# Mutations of a minibinder at its interface with TnpV

The starting design is a 77-residue minibinder directed at the transposon-encoded protein TnpV from Eubacteriales. As modelled, it has no well-defined seat on the target. All structures here are predicted, and every outcome is computed from them rather than measured.

Target sequence, possibly a single domain: MEYQEKDGLLYPELAVAEPEDDKPLTKYGTRFKKYLKEEHPGRYAILRNNLELMAVCHRVEREANEYEDDLLRQLRKDHPAPKTDDFLKTVQYNNWLYKTAEEMTLENVVFRNR

Starting design: MKMSKKEKKIAAMIRKALKYTRDFEPESGDDGYYYEDTDDRLWADLYKLLRKHVKKSGFDDDELFDKLFEEIKAELQ

Structure prediction before any mutation:
Amino acid sequence: MEYQEKDGLLYPELAVAEPEDDKPLTKYGTRFKKYLKEEHPGRYAILRNNLELMAVCHRVEREANEYEDDLLRQLRKDHPAPKTDDFLKTVQYNNWLYKTAEEMTLENVVFRNR
Amino acid sequence: MKMSKKEKKIAAMIRKALKYTRDFEPESGDDGYYYEDTDDRLWADLYKLLRKHVKKSGFDDDELFDKLFEEIKAELQ
Repeated sequence: MEYQEKDGLLYPELAVAEPEDDKPLTKYGTRFKKYLKEEHPGRYAILRNNLELMAVCHRVEREANEYEDDLLRQLRKDHPAPKTDDFLKTVQYNNWLYKTAEEMTLENVVFRNR
Repeated sequence: MKMSKKEKKIAAMIRKALKYTRDFEPESGDDGYYYEDTDDRLWADLYKLLRKHVKKSGFDDDELFDKLFEEIKAELQ
């Protein structure tokens, strides 16, 4: 958010003053970091040298988790869990749900140039 | 220590479900731990589904279920 806001307004958040950057990345932040290193190595190096890489990764992670939360909610609504005594079908639905949400989150949020 | 026939069926059910649950990432990213597990929410929901199903079938020993679930999850990495 800070990176996009420097044209007009500076207030959205503290730059890197928060210890948030010290926290380990989880799934989507780690995936984004790897994506950037492999697909945009020049940008990766610039962000690393400017000490901005981890802040960007945490922002992407936060955005991805929020996107995934909304997507899981929507998927459950559009495709209600099966009511069945077949346990394997219930497991298959649960796996489909999370796998579908993950694939869409990766495509729409994580695997994007920043 | 030999498991009863019912306990073996429960363990087999847990193992099948955990194996069927999303592919583990075989290559490590940073240290490998995160890529071995799917999202914590997926695993938490799978645990709840398994526990509920197992209780409906008459197995209501929560401590033994937790032990089997964690042992098999660790076995599958």

Each step mutates the working design, the best so far, and is compared with it.

## The binder's first two helices and their connecting loop

Step 1 combines Y20F in helix 1, E25R and Y34P in the loop, and D45P in helix 2. The predicted consequence is weakened binding. Neither design docks reliably, so contacts offer no explanation, although proline often disrupts a helix.

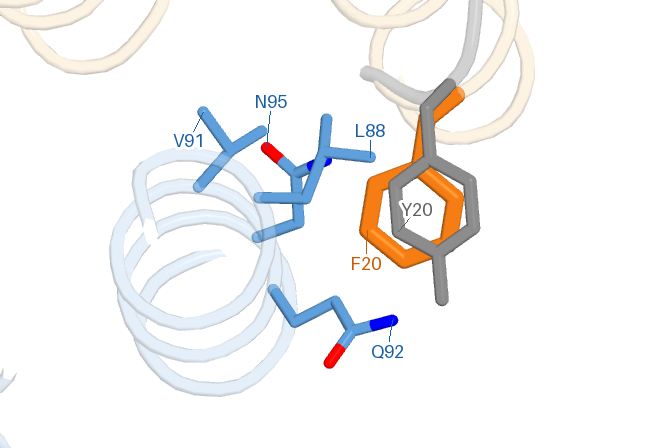
Y20F with target Leu88, Val91, Gln92 and Asn95, showing the old side chain in gray, the new in orange and target residues in blue. These views use one predicted model apiece and draw its polar contacts as dashes; only those that persist from model to model count as bonds in the text.

Step 2 is Y34D, and its predicted effect is, in a word, neutral. Exchanging a loop aromatic for an acid leaves the placement uncertain, and the starting design stays.

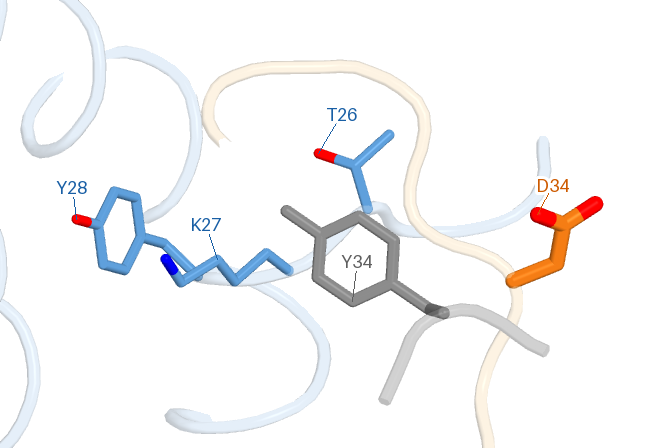
Y34D with target Thr26, Lys27 and Tyr28.

Given L46G in step 3, the variant is expected to fall short of the working design. There is still no dependable interface to interpret, but glycine removes a hydrophobic side chain and may loosen helix 2.

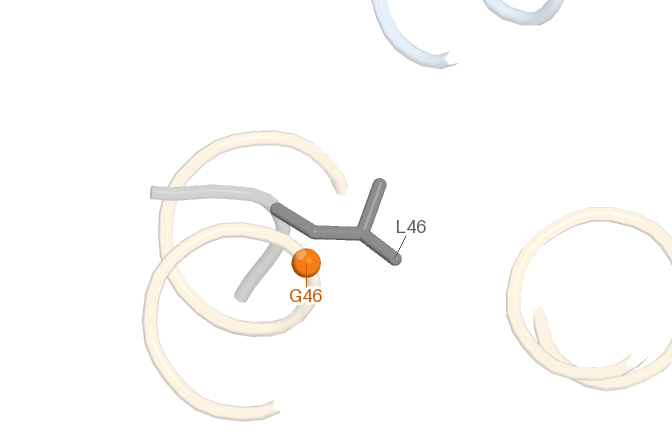
L46G, with the old binder laid onto the new pose and no target residue near enough to draw.

Step 4 brings S28R in the loop and R41K and D45S in helix 2. Predicted affinity appears far higher, and this becomes the working design. The binder now has a defined position. Its Lys41 forms salt bridges with target Glu68 and Asp69 and lies against target Tyr98, while its Ser45 hydrogen-bonds to target Asn94 and also meets Tyr98. Binder Arg28 makes no consistent contact. A cation beside two acids and a small hydroxyl beside an amide are plausible matches, but no mutation can be credited individually.

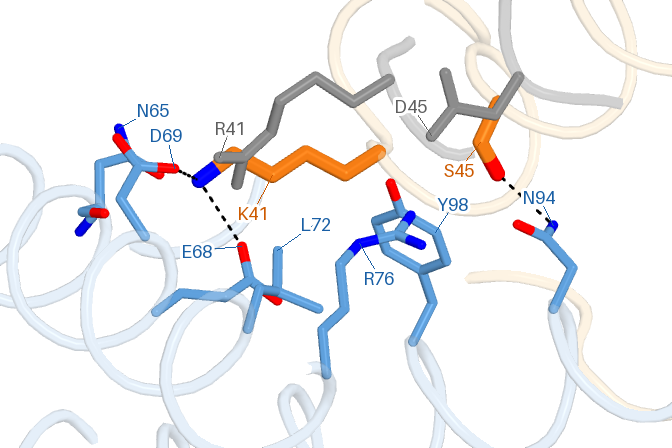
R41K and D45S with target Asn65, Glu68, Asp69, Leu72, Arg76, Asn94 and Tyr98.

## Around target Asn95 and Tyr98

Step 5, L42Q, leaves the modelled complex about as stable as before and is not kept. Binder Leu42 rests on target Asn95 and Tyr98; glutamine retains Tyr98 and hydrogen-bonds to Asn95. The pose shifts, bringing binder Tyr20 against target Val91 and binder Phe24 against Asn95, but breaking salt bridges to target Lys27 and Lys34. These changes may cancel.

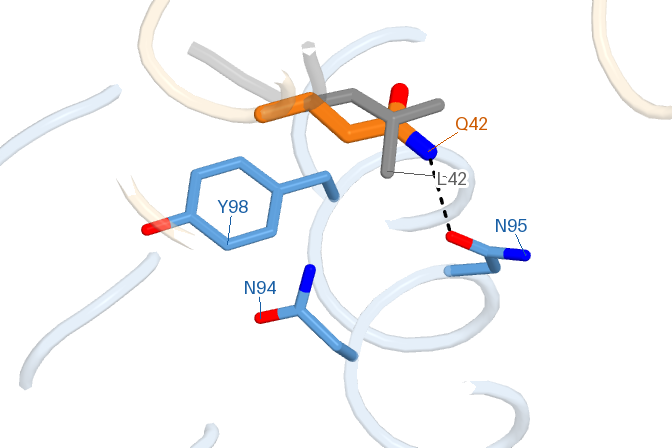
L42Q with target Asn94, Asn95 and Tyr98.

For L42F in step 6, the prediction is likely no change, and leucine stays. The ring touches the same two target residues, while contact with target Val91 passes from binder Leu46 to Leu49. The site seems to accommodate extra bulk without rewarding it.

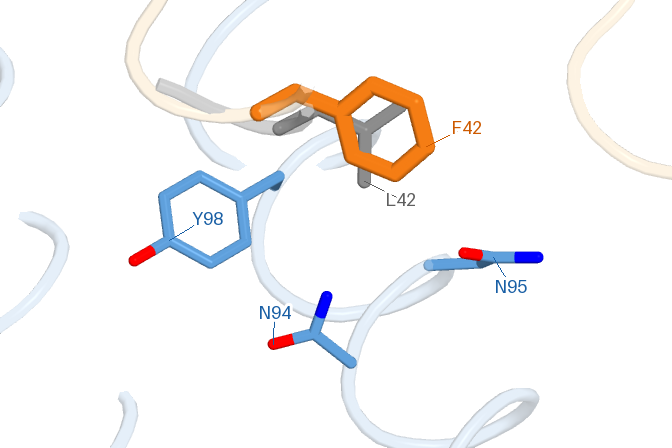
L42F with target Asn94, Asn95 and Tyr98.

In step 7, the predicted consequence of F24Y is preserved binding, and it is not adopted. The loop residue still lies against target Lys99 and now reaches target Asn95. This gain may be offset as binder Lys16 leaves target Leu88 and binder Glu27 loses its salt bridge with target Arg31.

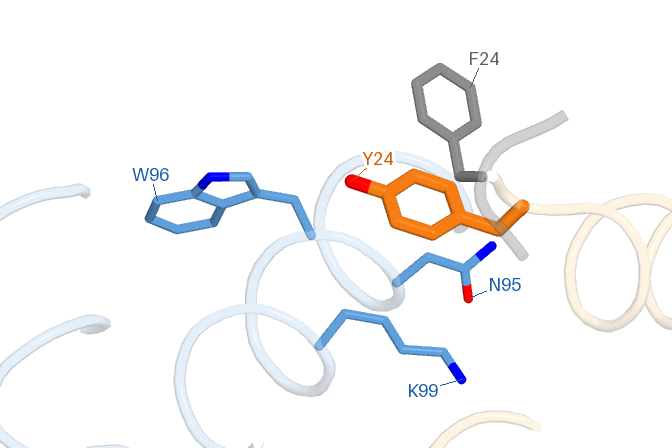
F24Y with target Asn95, Trp96 and Lys99, the old binder laid onto the new pose.

Step 8 combines Y20E, F24D, D40A and S45D, and the computed verdict is worse. In a shifted pose, binder Glu20 trades target Gln92 for Leu88 and Val91, hydrophobic neighbours ill suited to a carboxylate. Binder Asp24 loses target Lys99. Binder Ala40 escapes an unfavourable approach to target Glu102 but forfeits the salt bridge with target Lys27. Binder Asp45 gives up target Asn94 for a salt bridge to Arg76 and a hydrogen bond to Tyr98, evidently too little to rescue the set.

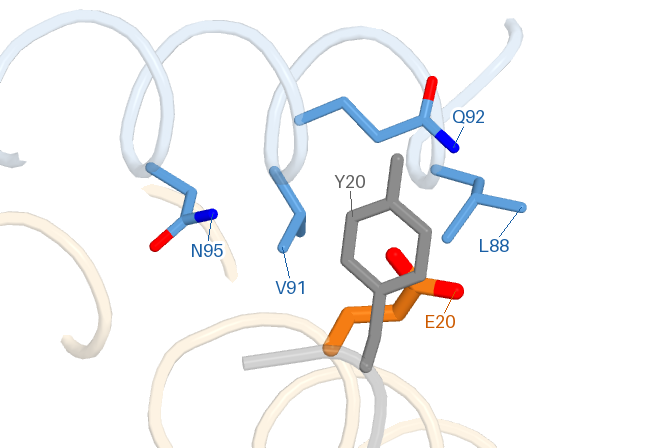
Y20E with target Leu88, Val91, Gln92 and Asn95.

Given K41Y, S45N and L50T in step 9, the variant is expected to fall far short of the working design. It no longer docks reliably. Tyrosine cannot replace the lysine's salt bridges to target Glu68 and Asp69, asparagine is bulkier than the serine beside target Asn94, and threonine offers target Phe87 less hydrophobic surface than leucine. Any of these could contribute.

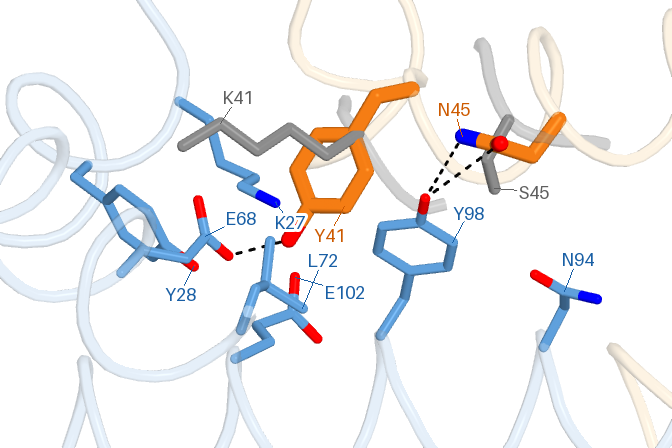
K41Y and S45N with target Lys27, Tyr28, Glu68, Leu72, Asn94, Tyr98 and Glu102.

With E27Q, Y33F and K41I in step 10, predicted affinity appears far lower, and the placement is again uncertain. Binder Glu27 loses the charge that pairs with target Arg31 and Lys34, and binder Tyr33, which lies on target Thr30, loses its hydroxyl. This set and the previous one both remove binder Lys41, suggesting that its charge matters, though neither isolates it.

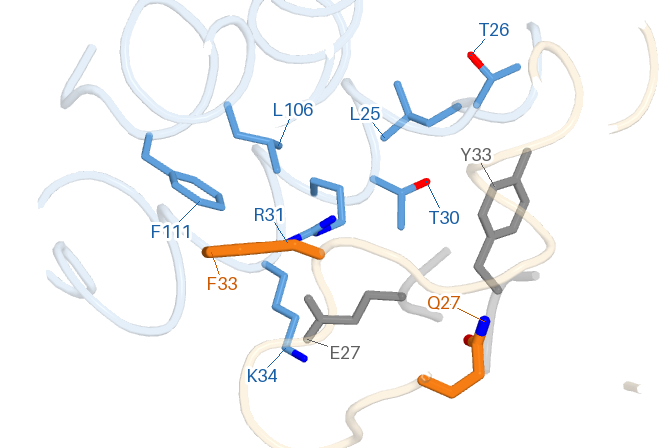
Y33F and E27Q with target Leu25, Thr26, Thr30, Arg31, Lys34, Leu106 and Phe111, the variant laid onto the earlier pose.

## From target Phe87 to Glu103, with nearby Thr26 and Arg31

Step 11, Y20L, stabilizes the modelled complex and enters the working design. Binder Tyr20 lies against only target Gln92. Leucine keeps that contact, adds target Leu88 and Val91, and makes a backbone hydrogen bond to target Asn95. Binder Met13 also reaches target Phe87, and binder Phe24 reaches Asn95. A compact, nonpolar side chain probably lets helix 1 settle onto this hydrophobic patch.

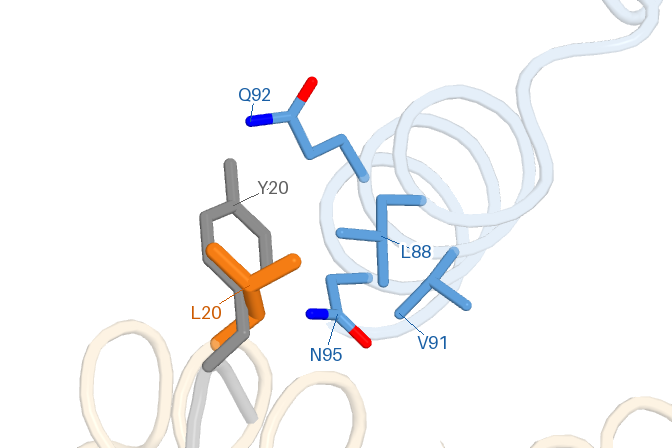
Y20L with target Leu88, Val91, Gln92 and Asn95.

For D39S in step 12, the prediction is likely worse binding. Aspartate in this loop position touches target Thr26, whereas serine finds no lasting partner. The shorter side chain may simply lack the reach.

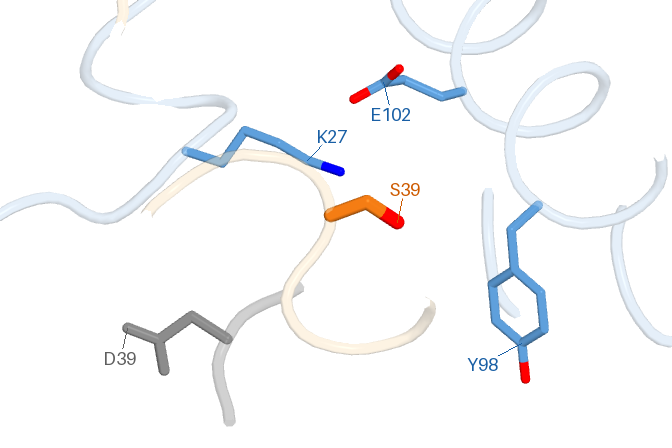
D39S with target Lys27, Tyr98 and Glu102, the old binder laid onto the new pose.

In step 13, the predicted consequence of L42I is greatly weakened binding. Isoleucine keeps target Tyr98 but loses Asn95. Binder Asp40 also loses its salt bridge to target Lys27, and binder Lys41 loses its packing against target Glu68 and a hydrogen bond to the backbone of target Asn65. Since leucine, glutamine and phenylalanine are all tolerated, isoleucine's branching close to the backbone may disturb how helix 2 sits.

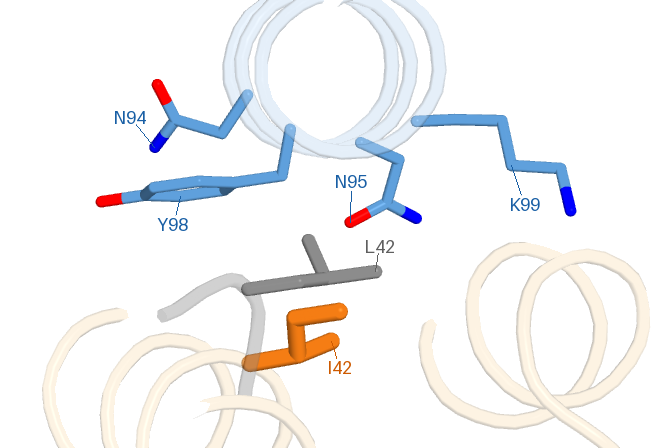
L42I with target Asn94, Asn95, Tyr98 and Lys99.

Step 14 joins D30Y, D37E and D39N in the loop with L42Q. The computed verdict is better, and all four are carried forward. As the pose shifts, binder Glu37 forms a salt bridge with target Arg31 that the shorter aspartate does not. Binder Gln42 hydrogen-bonds to target Asn95, makes a backbone hydrogen bond to Asn94, and lies against Tyr98 and Lys99. Binder Pro26 and Tyr35 meet target Glu103, the tyrosine through a hydrogen bond, although binder Asp40 lets go of target Lys27. Binder Asn39 only grazes the target, and Tyr30 has no regular partner. L42Q alone was neutral in an earlier background, so the gain may depend on the combination.

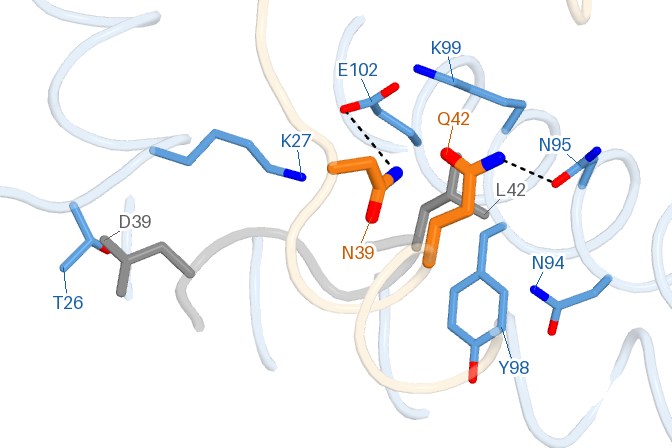
L42Q and D39N with target Thr26, Lys27, Asn94, Asn95, Tyr98, Lys99 and Glu102.

Given K16Q in step 15, the variant is expected to bind less well than the working design. Both side chains touch target Leu88 from helix 1, so the local contact does not explain the result. The cost may be indirect: binder Met13 leaves target Phe87, and hydrogen bonds from binder Tyr35 to target Glu103 and binder Gln42 to target Asn94 disappear.

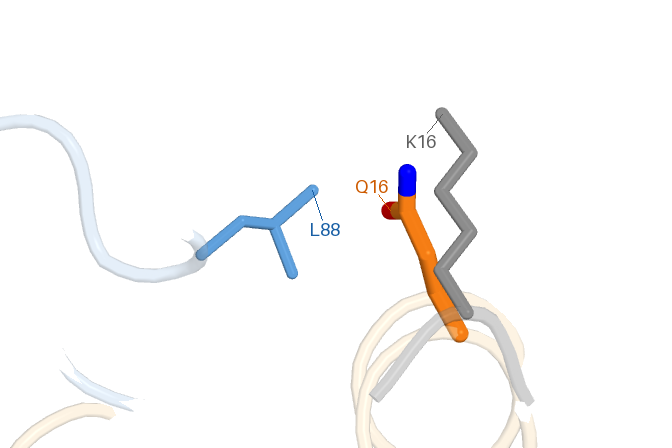
K16Q with target Leu88.

With Y34G, E37D, S45G and L50Y in step 16, predicted affinity appears far lower. Binder Asp37 misses the salt bridge to target Arg31, and binder Gly45 loses both the hydrogen bond to target Asn94 and the contact with Tyr98. The binder's slight contacts at position 34 vanish, and its Tyr35 leaves target Glu103. Binder Tyr50 still meets target Phe87, but binder Leu49 no longer does. These losses probably add up.

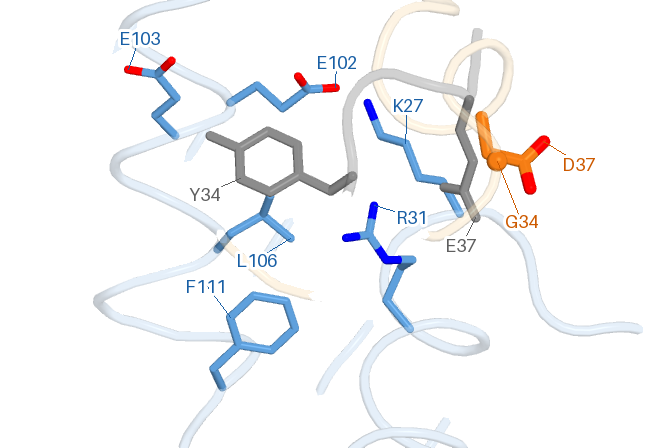
E37D and Y34G with target Lys27, Arg31, Glu102, Glu103, Leu106 and Phe111.

Step 17 combines K16V, Y34N, E37Y and S45H, which together destabilize the modelled complex. Binder Val16 retains target Leu88, and binder His45 retains target Asn94 and Tyr98. However, binder Asn34 has no steady contact, and binder Tyr37 trades the salt bridge with target Arg31 for packing on Lys27. The links from binder Met13 to target Phe87 and the hydrogen bond from binder Tyr35 to target Glu103 are also lost. Individual contributions remain unresolved.

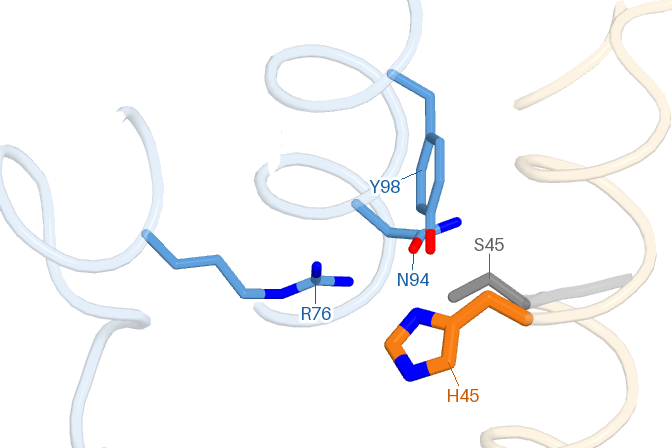
S45H with target Arg76, Asn94 and Tyr98.

## The whole interface

The best design comes from step 14 and carries Y20L, S28R, D30Y, D37E, D39N, R41K, L42Q and D45S. It has a confidently modelled interface and is predicted to bind far better than the start.

Final design: MKMSKKEKKIAAMIRKALKLTRDFEPERGYDGYYYEETNDKQWASLYKLLRKHVKKSGFDDDELFDKLFEEIKAELQ

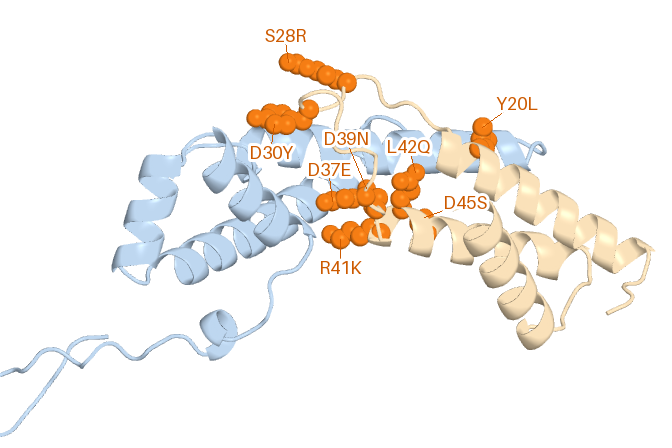
The final complex, with the target pale blue, the binder pale orange and side chains differing from the start as orange spheres.

The predictions favor a binder that covers the target's helical patch of Phe87, Leu88 and Val91 with nonpolar side chains, here Met13, Leu20, Leu46, Leu49 and Leu50. Leucine is preferred to tyrosine at binder position 20, and lysine to glutamine at 16. Further along, target Asn94 and Asn95 suit neutral hydrogen-bonding partners such as binder Thr21, Gln42 and Ser45, the last two also lying against target Tyr98. An aromatic at binder position 24 covers target Trp96 and Lys99.

Around this core, the models favor binder Lys41 facing target Glu68 and Asp69, binder Glu37 reaching target Arg31, and binder Tyr35 bonding to target Glu103, although these are not tested singly. They argue most directly against isoleucine at binder position 42, serine at 39 and glycine at 46. With less certainty, they also disfavor acids at 20 and 24, loss of the charge at 41, and stripping the side chain from 45.